The starting design is an 80-residue minibinder that lays its first helix along a helix of its target, a DjlA co-chaperone N-terminal domain-containing protein from Cyanophyceae. Nothing here has been made or measured: structures and binding effects alike are predictions.

Target sequence: MLELAAKFTLEKKMSTETSFEMTGYAKRKYNVTAPINVDVARNYLRAVVAIASADGELAQEEIDWFMEEQQQMGTPSDLLEENVIKFDGKNADIEQLLSAIHYDFSINVGHSMLYQAIKMSRADGVYHEKEKAAVDRAAEILGIERKVVVSLESLAEIEESADRLRLAIFETDVE

Starting binder: SRRKIMAALLELADVLRPSYSNLHTQATKEAIEKKRDGGDFDDENVELDPTTLSALSSLASQREGLLQAYDELAAIEAAQ

This is the structural model for those sequences.
């Protein structure tokens, strides 16, 4: 009774102590509708960076893509500086980071992590075997089925091709 | 320009084909593994889940649409 009540009080305090609102972009793309706890966001950011860093240092294009995506989702700049810019992902304990993920959202967080790690890894135009291996390892740790991983990799490629088509349509021809 | 749009349509259609085959192959392998883990070794009667079937149908339909759009633009190019 007392131990259970104290556990519920601590968990509620942690989950509501500091949080931030996500944007309409996050709702449309990720179906995230509830405020995000800062500690949960920290672990999420570090996990994604660690996956993308598994083969070495992040390229500037990978950092830029992830920073822009998080800013559009509404992630505070202080969190991004601390957990993306200053965080040493290549030496992080990926298994520990991934084991800290738990559901408090309307979406499958593991799928979102893999999606963002894949998009980061592809940001310079190339998806290397080492980056793919890191994604596959993260999927194993998270218990994510291979068909989901293949679908996320295909989705990333489809989105990039669709972006190029949109840009081709938006270009102005000068005769 | 029309030619740039045509090239982008083909590029996207070319991505959708392996997206279809890779998903189908991986989902089939996983379905066979699940049957075998349950003691069923009949690889001929593999059922894919509805979510996978919906995704495969969408990929095929979208690719067909992109190729049709390409063909329409190509006909306009040939007429000029």
């Amino acid at each position: 009774m007392l131990e259970l009540a104290a556990k519920f009080t601590l968990e509620k305090k942690m989950s509501t102590e500091t949080s931030f609102e996500m944007t309409g972009y996050a709702k449309r793309k990720y179906n995230v509708t509830a405020p995000i706890n800062v500690d949960v966001a920290r672990n999420y950011l570090r996990a994604v960076v660690a996956i993308a860093s598994a083969d070495g240092e992040l390229a500037q294009e990978e950092i830029d893509w992830f920073m822009e995506e998080q800013q559009q989702m509404g992630t505070p700049s202080d969190l991004l500086e601390e957990n993306v810019i200053k965080f040493d992902g290549k030496n992080a304990d990926i298994e520990q980071l991934l084991s800290a993920i738990h559901y408090d959202f309307s979406i499958n967080v593991g799928h979102s992590m893999l999606y963002q790690a894949i998009k980061m890894s592809r940001a310079d135009g190339v998806y290397h075997e080492k980056e793919k291996a890191a994604v596959d390892r993260a999927a194993e740790i998270l218990g994510i089925e291979r068909k989901v991983v293949v679908s996320l990799e295909s989705l990333a490629e489809i989105e990039e091709s669709a972006d190029r088509l949109r840009l081709a349509i938006f270009e102005t021809d000068v005769e | 320009s029309r030619r740039k749009i045509m090239a982008a349509l083909l590029e996207l259609a070319d991505v959708l084909r392996p997206s279809y085959s890779n998903l189908h192959t991986q989902a089939t392998k996983e379905a066979i593994e699940k049957k075998r883990d349950g003691g069923d070794f009949d690889d001929e009667n593999v059922e894919l889940d509805p979510t996978t079937l919906s995704a495969l149908s969408s990929l095929a339909s979208q690719r067909e649409g992109l190729l049709q759009a390409y063909d329409e633009l190509a006909a306009i190019e040939a007429a000029q």

In the middle of the interface, nonpolar binder side chains cover the target's Ile158, Ala162 and Leu165. At one end, binder Lys4 pairs with target Glu171; at the other, binder Gln26, Glu30 and Asp49 gather around target Lys147. Each variant is built on and compared with the template, meaning the best design so far.

## D49W

Q: Asp49, in a binder loop, forms a salt bridge with target Lys147. Does D49W disrupt association with the target?

A: Yes, predicted association is severely disrupted. No reliable bound arrangement emerges, probably because tryptophan adds bulk while removing the charge that complements the lysine.

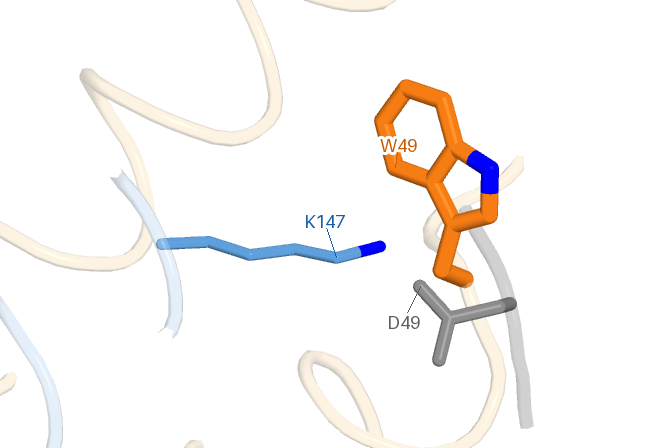
D49W beside target Lys147, with the old side chain in gray, the new one in orange and the target in blue. These views use one predicted model apiece and draw its polar contacts as dashes; the text goes by what most predictions agree on, which may be fewer bonds.

## D49L

Q: Leucine is a smaller nonpolar replacement for the same salt-bridging aspartate. Verdict on D49L?

A: Highly detrimental to predicted binding. The binder again cannot be placed with confidence, suggesting that the lost charge matters more than size.

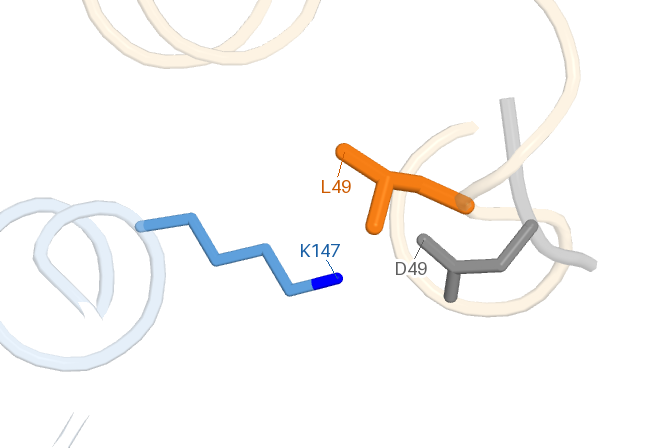
D49L near target Lys147.

## L9E

Q: Leu9, on the binder's first helix, rests against target Leu165. Does L9E tend to improve or spoil binding?

A: It is predicted to spoil it badly. There is no dependable structure to inspect, but burying a carboxylate against leucine would likely be costly.

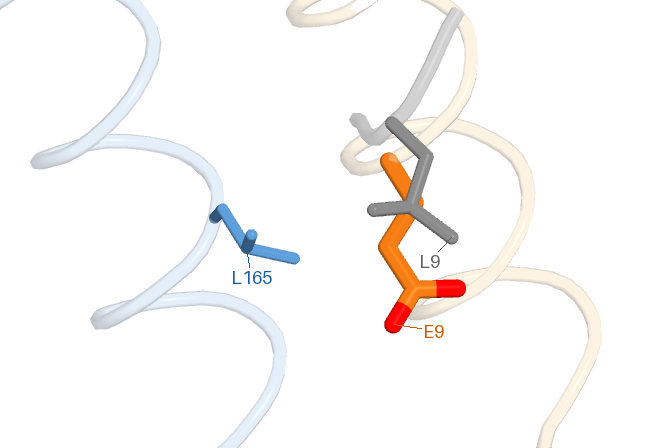
L9E next to target Leu165.

## I5T

Q: One turn earlier, binder Ile5 contacts target Ala168 and Ile169. Does I5T make this a weaker binder?

A: No, predicted binding is about the same, and the template keeps Ile5. Threonine only grazes those residues and target Leu165, so close packing here may be dispensable.

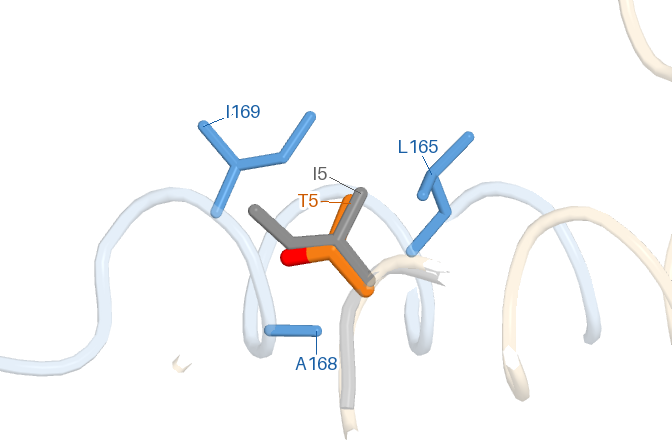
I5T with target Leu165, Ala168 and Ile169.

## D49R

Q: D49R reverses the charge of the binder loop residue paired with target Lys147. Does this variant bind less well than the template?

A: Yes, far less well in the prediction, with no convincing bound arrangement. Arginine may repel the lysine, though the loss of aspartate is what it shares with D49W and D49L.

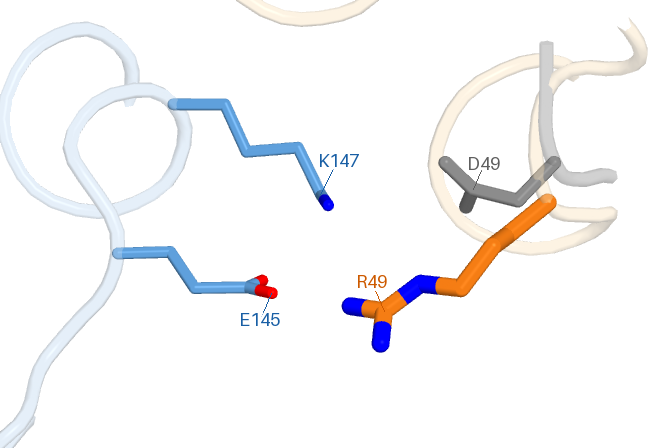
D49R with target Glu145 and Lys147.

## P18K

Q: Pro18, in the binder's first helix, makes no steady target contact. If the budget covers only variants that improve binding, does P18K qualify?

A: It qualifies; predicted binding goes up, and this becomes the template. Lys18 forms a salt bridge with target Glu157. Removing proline, which lacks a backbone hydrogen-bond donor, may also steady the helix.

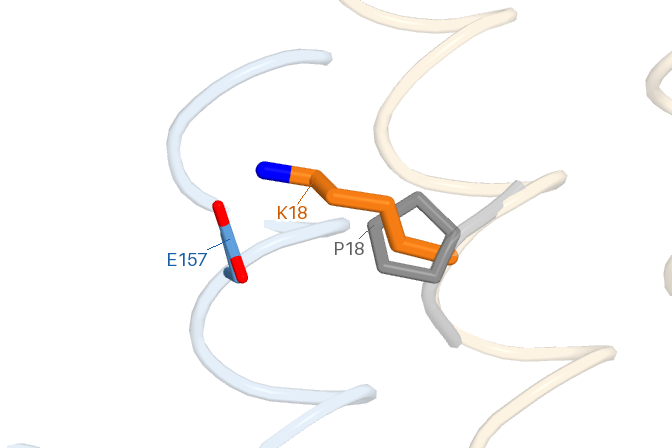
P18K beside target Glu157.

## G65A

Q: Gly65 lies in the binder's second helix, without lasting target contact. Does G65A disrupt association?

A: No, modelled association is essentially unaffected, and the template stays. Alanine makes no steady contact either, and its greater helix preference apparently counts for little here.

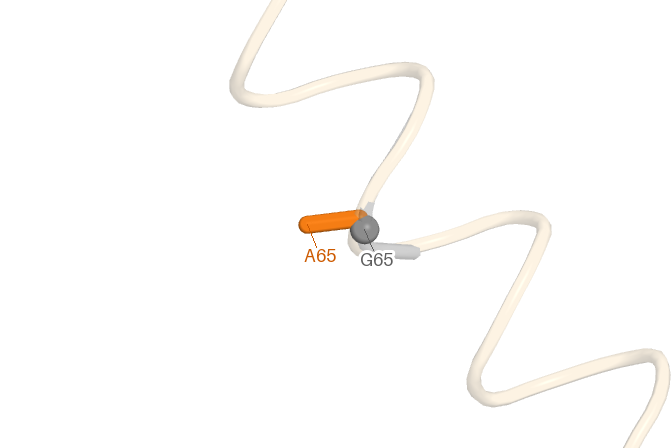
G65A, with no target residue close enough to draw.

## N22M

Q: Asn22, on the binder's first helix, just brushes target Val150. Verdict on N22M?

A: Neutral for predicted binding, so Asn22 remains. Methionine touches the valine just as lightly, presumably burying too little surface to help.

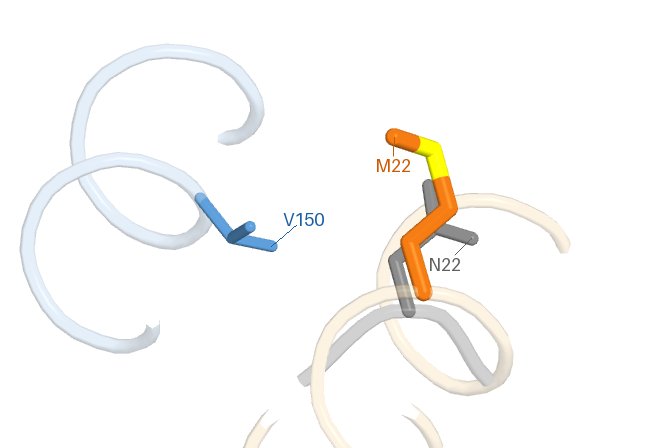
N22M near target Val150.

## A8I

Q: Ala8, on the same binder helix, sits against target Leu165. Does A8I tend to improve binding or spoil it?

A: It tends to spoil predicted binding. Ile8 reaches target Arg164 as well as Leu165, and binder Lys4 gains contact with target Ala168, but binder Leu12 loses target Ala162. The branched side chain may wedge the helices out of their close fit.

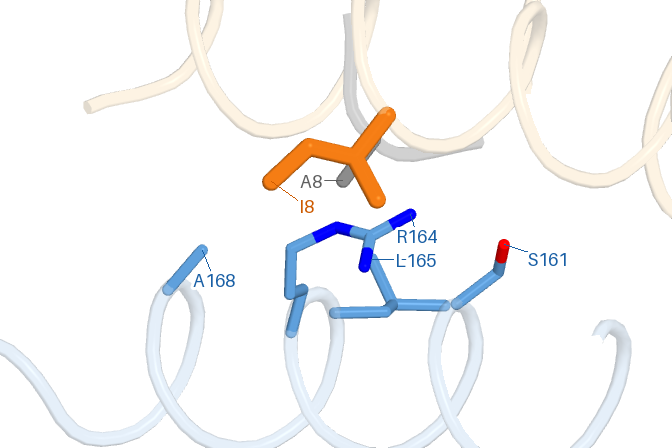
A8I among target Ser161, Arg164, Leu165 and Ala168.

## L59Y

Q: Leu59, on the binder's second helix, only skims target Ile158. Does L59Y make this a weaker binder?

A: No, a stronger one is predicted, and L59Y joins P18K in the template. Tyr59 settles against Ile158, although binder Ala27 loses contact with target Lys147. The ring's longer reach probably buries more nonpolar surface.

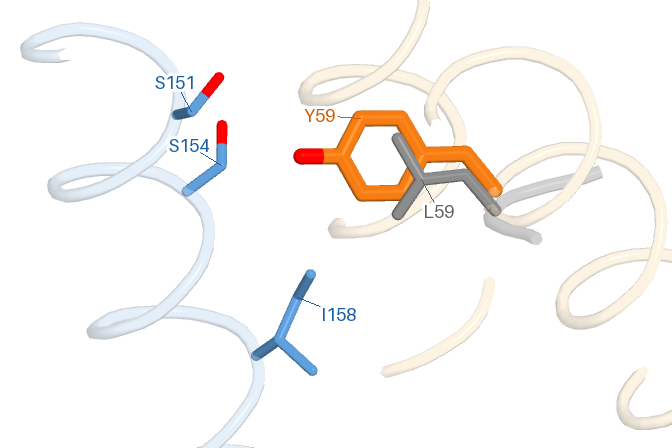
L59Y with target Ser151, Ser154 and Ile158.

## L12K

Q: Leu12, on the binder's first helix, nestles among target Ile158, Ser161 and Ala162. Does the L12K variant bind less well than the template?

A: Yes, it is predicted to bind less well. Lys12 keeps the serine and alanine contacts but loses Ile158, while binder Glu11 adds packing against target Arg164. A charge seems poorly suited to this largely nonpolar spot.

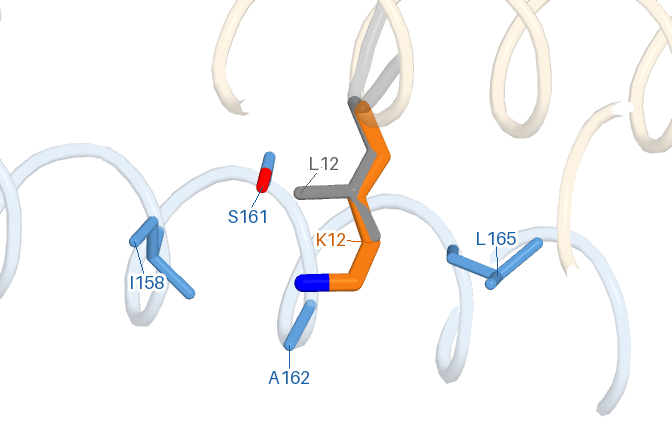
L12K among target Ile158, Ser161, Ala162 and Leu165.

## Y59N

Q: Binder Tyr59 leans on target Ile158. With room only for variants that improve binding, does Y59N qualify?

A: It doesn't; computed binding goes down. Asn59 has no steady target contact and is probably too short and polar to cover the isoleucine.

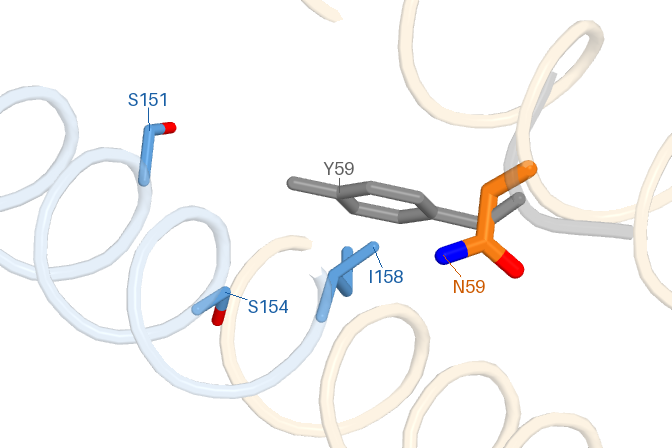
Y59N with target Ser151, Ser154 and Ile158.

## E30M

Q: Glu30, on the binder's first helix, lies against target Arg146 and Lys147 and hydrogen-bonds to their backbone, close to the like-charged target Glu145. Does E30M disrupt association?

A: Yes, predicted association weakens. Met30 contacts Glu145 and Lys147 without the hydrogen bonds, and binder Gln26 loses contact with Arg146. Those bonds seem to outweigh any relief from charge repulsion.

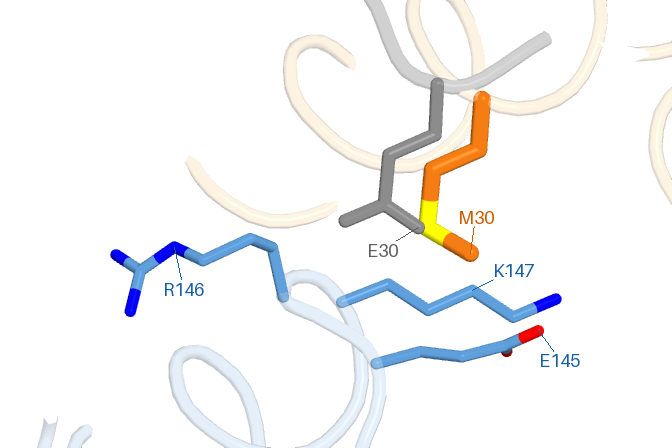
E30M beside target Glu145, Arg146 and Lys147.

## Y59M

Q: Methionine offers a flexible, nonpolar alternative to binder Tyr59 against target Ile158. Verdict on Y59M?

A: Detrimental to predicted binding, so tyrosine stays. Like the original leucine, methionine only grazes Ile158, suggesting that the ring's size and shape matter beyond nonpolar character.

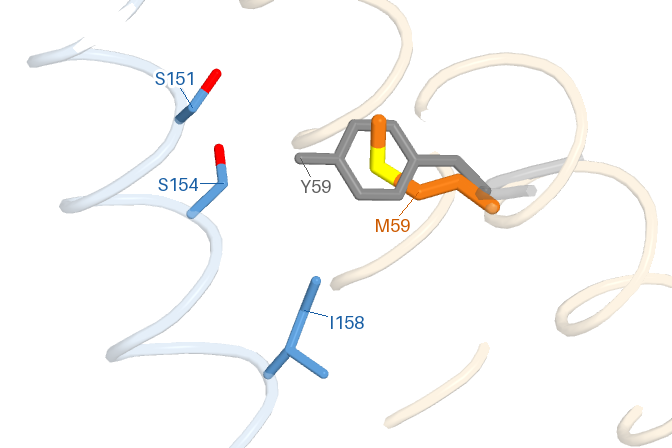
Y59M with target Ser151, Ser154 and Ile158.

## E30N

Q: E30N puts a neutral, polar residue where binder Glu30 grips the backbone of target Arg146 and Lys147. Does this substitution tend to improve or spoil binding?

A: It is expected to spoil it. Asn30 makes only glancing contact with both residues and is probably too short to form the hydrogen bonds.

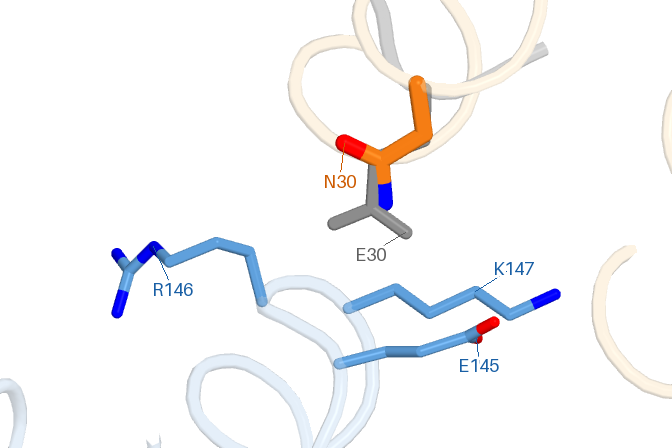
E30N beside target Glu145, Arg146 and Lys147.

## L16Y

Q: Leu16, on the binder's first helix, presses against target Ile158. Does L16Y make this a weaker binder?

A: No, a stronger one in the prediction, and it becomes the template. Tyr16 keeps the Ile158 contact, while binder Tyr59 loses it. The new ring may cover the isoleucine better, but the contacts alone do not explain the gain.

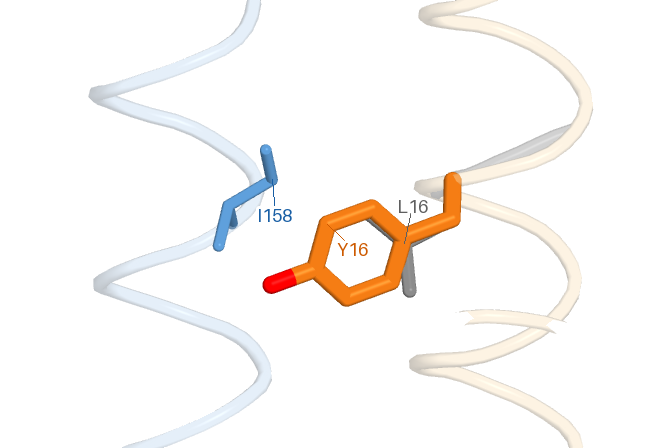
L16Y next to target Ile158.

## The best design

The best variant carries L16Y/P18K/L59Y. Its predicted binding is far better than that of the starting design, and its interface is modelled with confidence.

Final binder: SRRKIMAALLELADVYRKSYSNLHTQATKEAIEKKRDGGDFDDENVELDPTTLSALSSYASQREGLLQAYDELAAIEAAQ

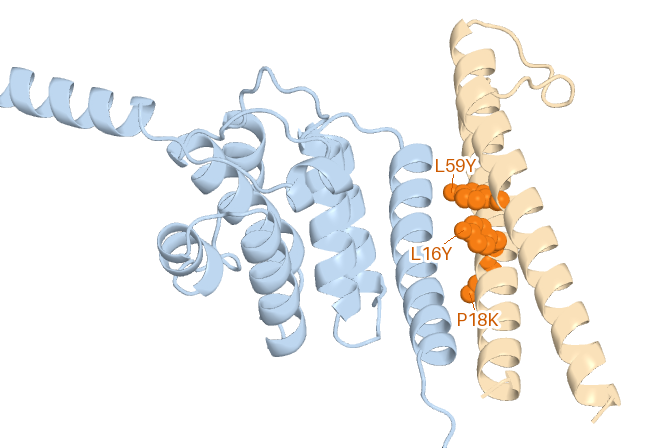
The whole final complex, with the target in pale blue, the binder in pale orange and the L16Y/P18K/L59Y side chains as orange spheres.

## What this target wants

The predictions favor a helix with a nonpolar face over target Ile158, Ala162 and Leu165. On the binder, that means a small alanine at position 8, leucines at 9 and 12, and tyrosine at 16. Tyrosine is also the best residue tried at binder position 59, though those comparisons all come before Tyr16 is added.

Around this core, they favor matched polar partners: binder Asp49 with target Lys147, binder Lys18 with target Glu157, and binder Glu30 reaching the backbone of target Arg146 and Lys147. In the final model, binder Lys4, Glu11 and Lys34 also form salt bridges with target Glu171, Arg164 and Glu145, respectively, but no variant tests them. Binder positions 5, 22 and 65 each tolerate the one substitution tried.

The largest predicted penalties come from replacing the binder's Asp49 or putting glutamate at position 9. Also disfavored are lysine at 12, branched bulk at 8, and side chains at 30 that give up the hydrogen bonds to the target's backbone.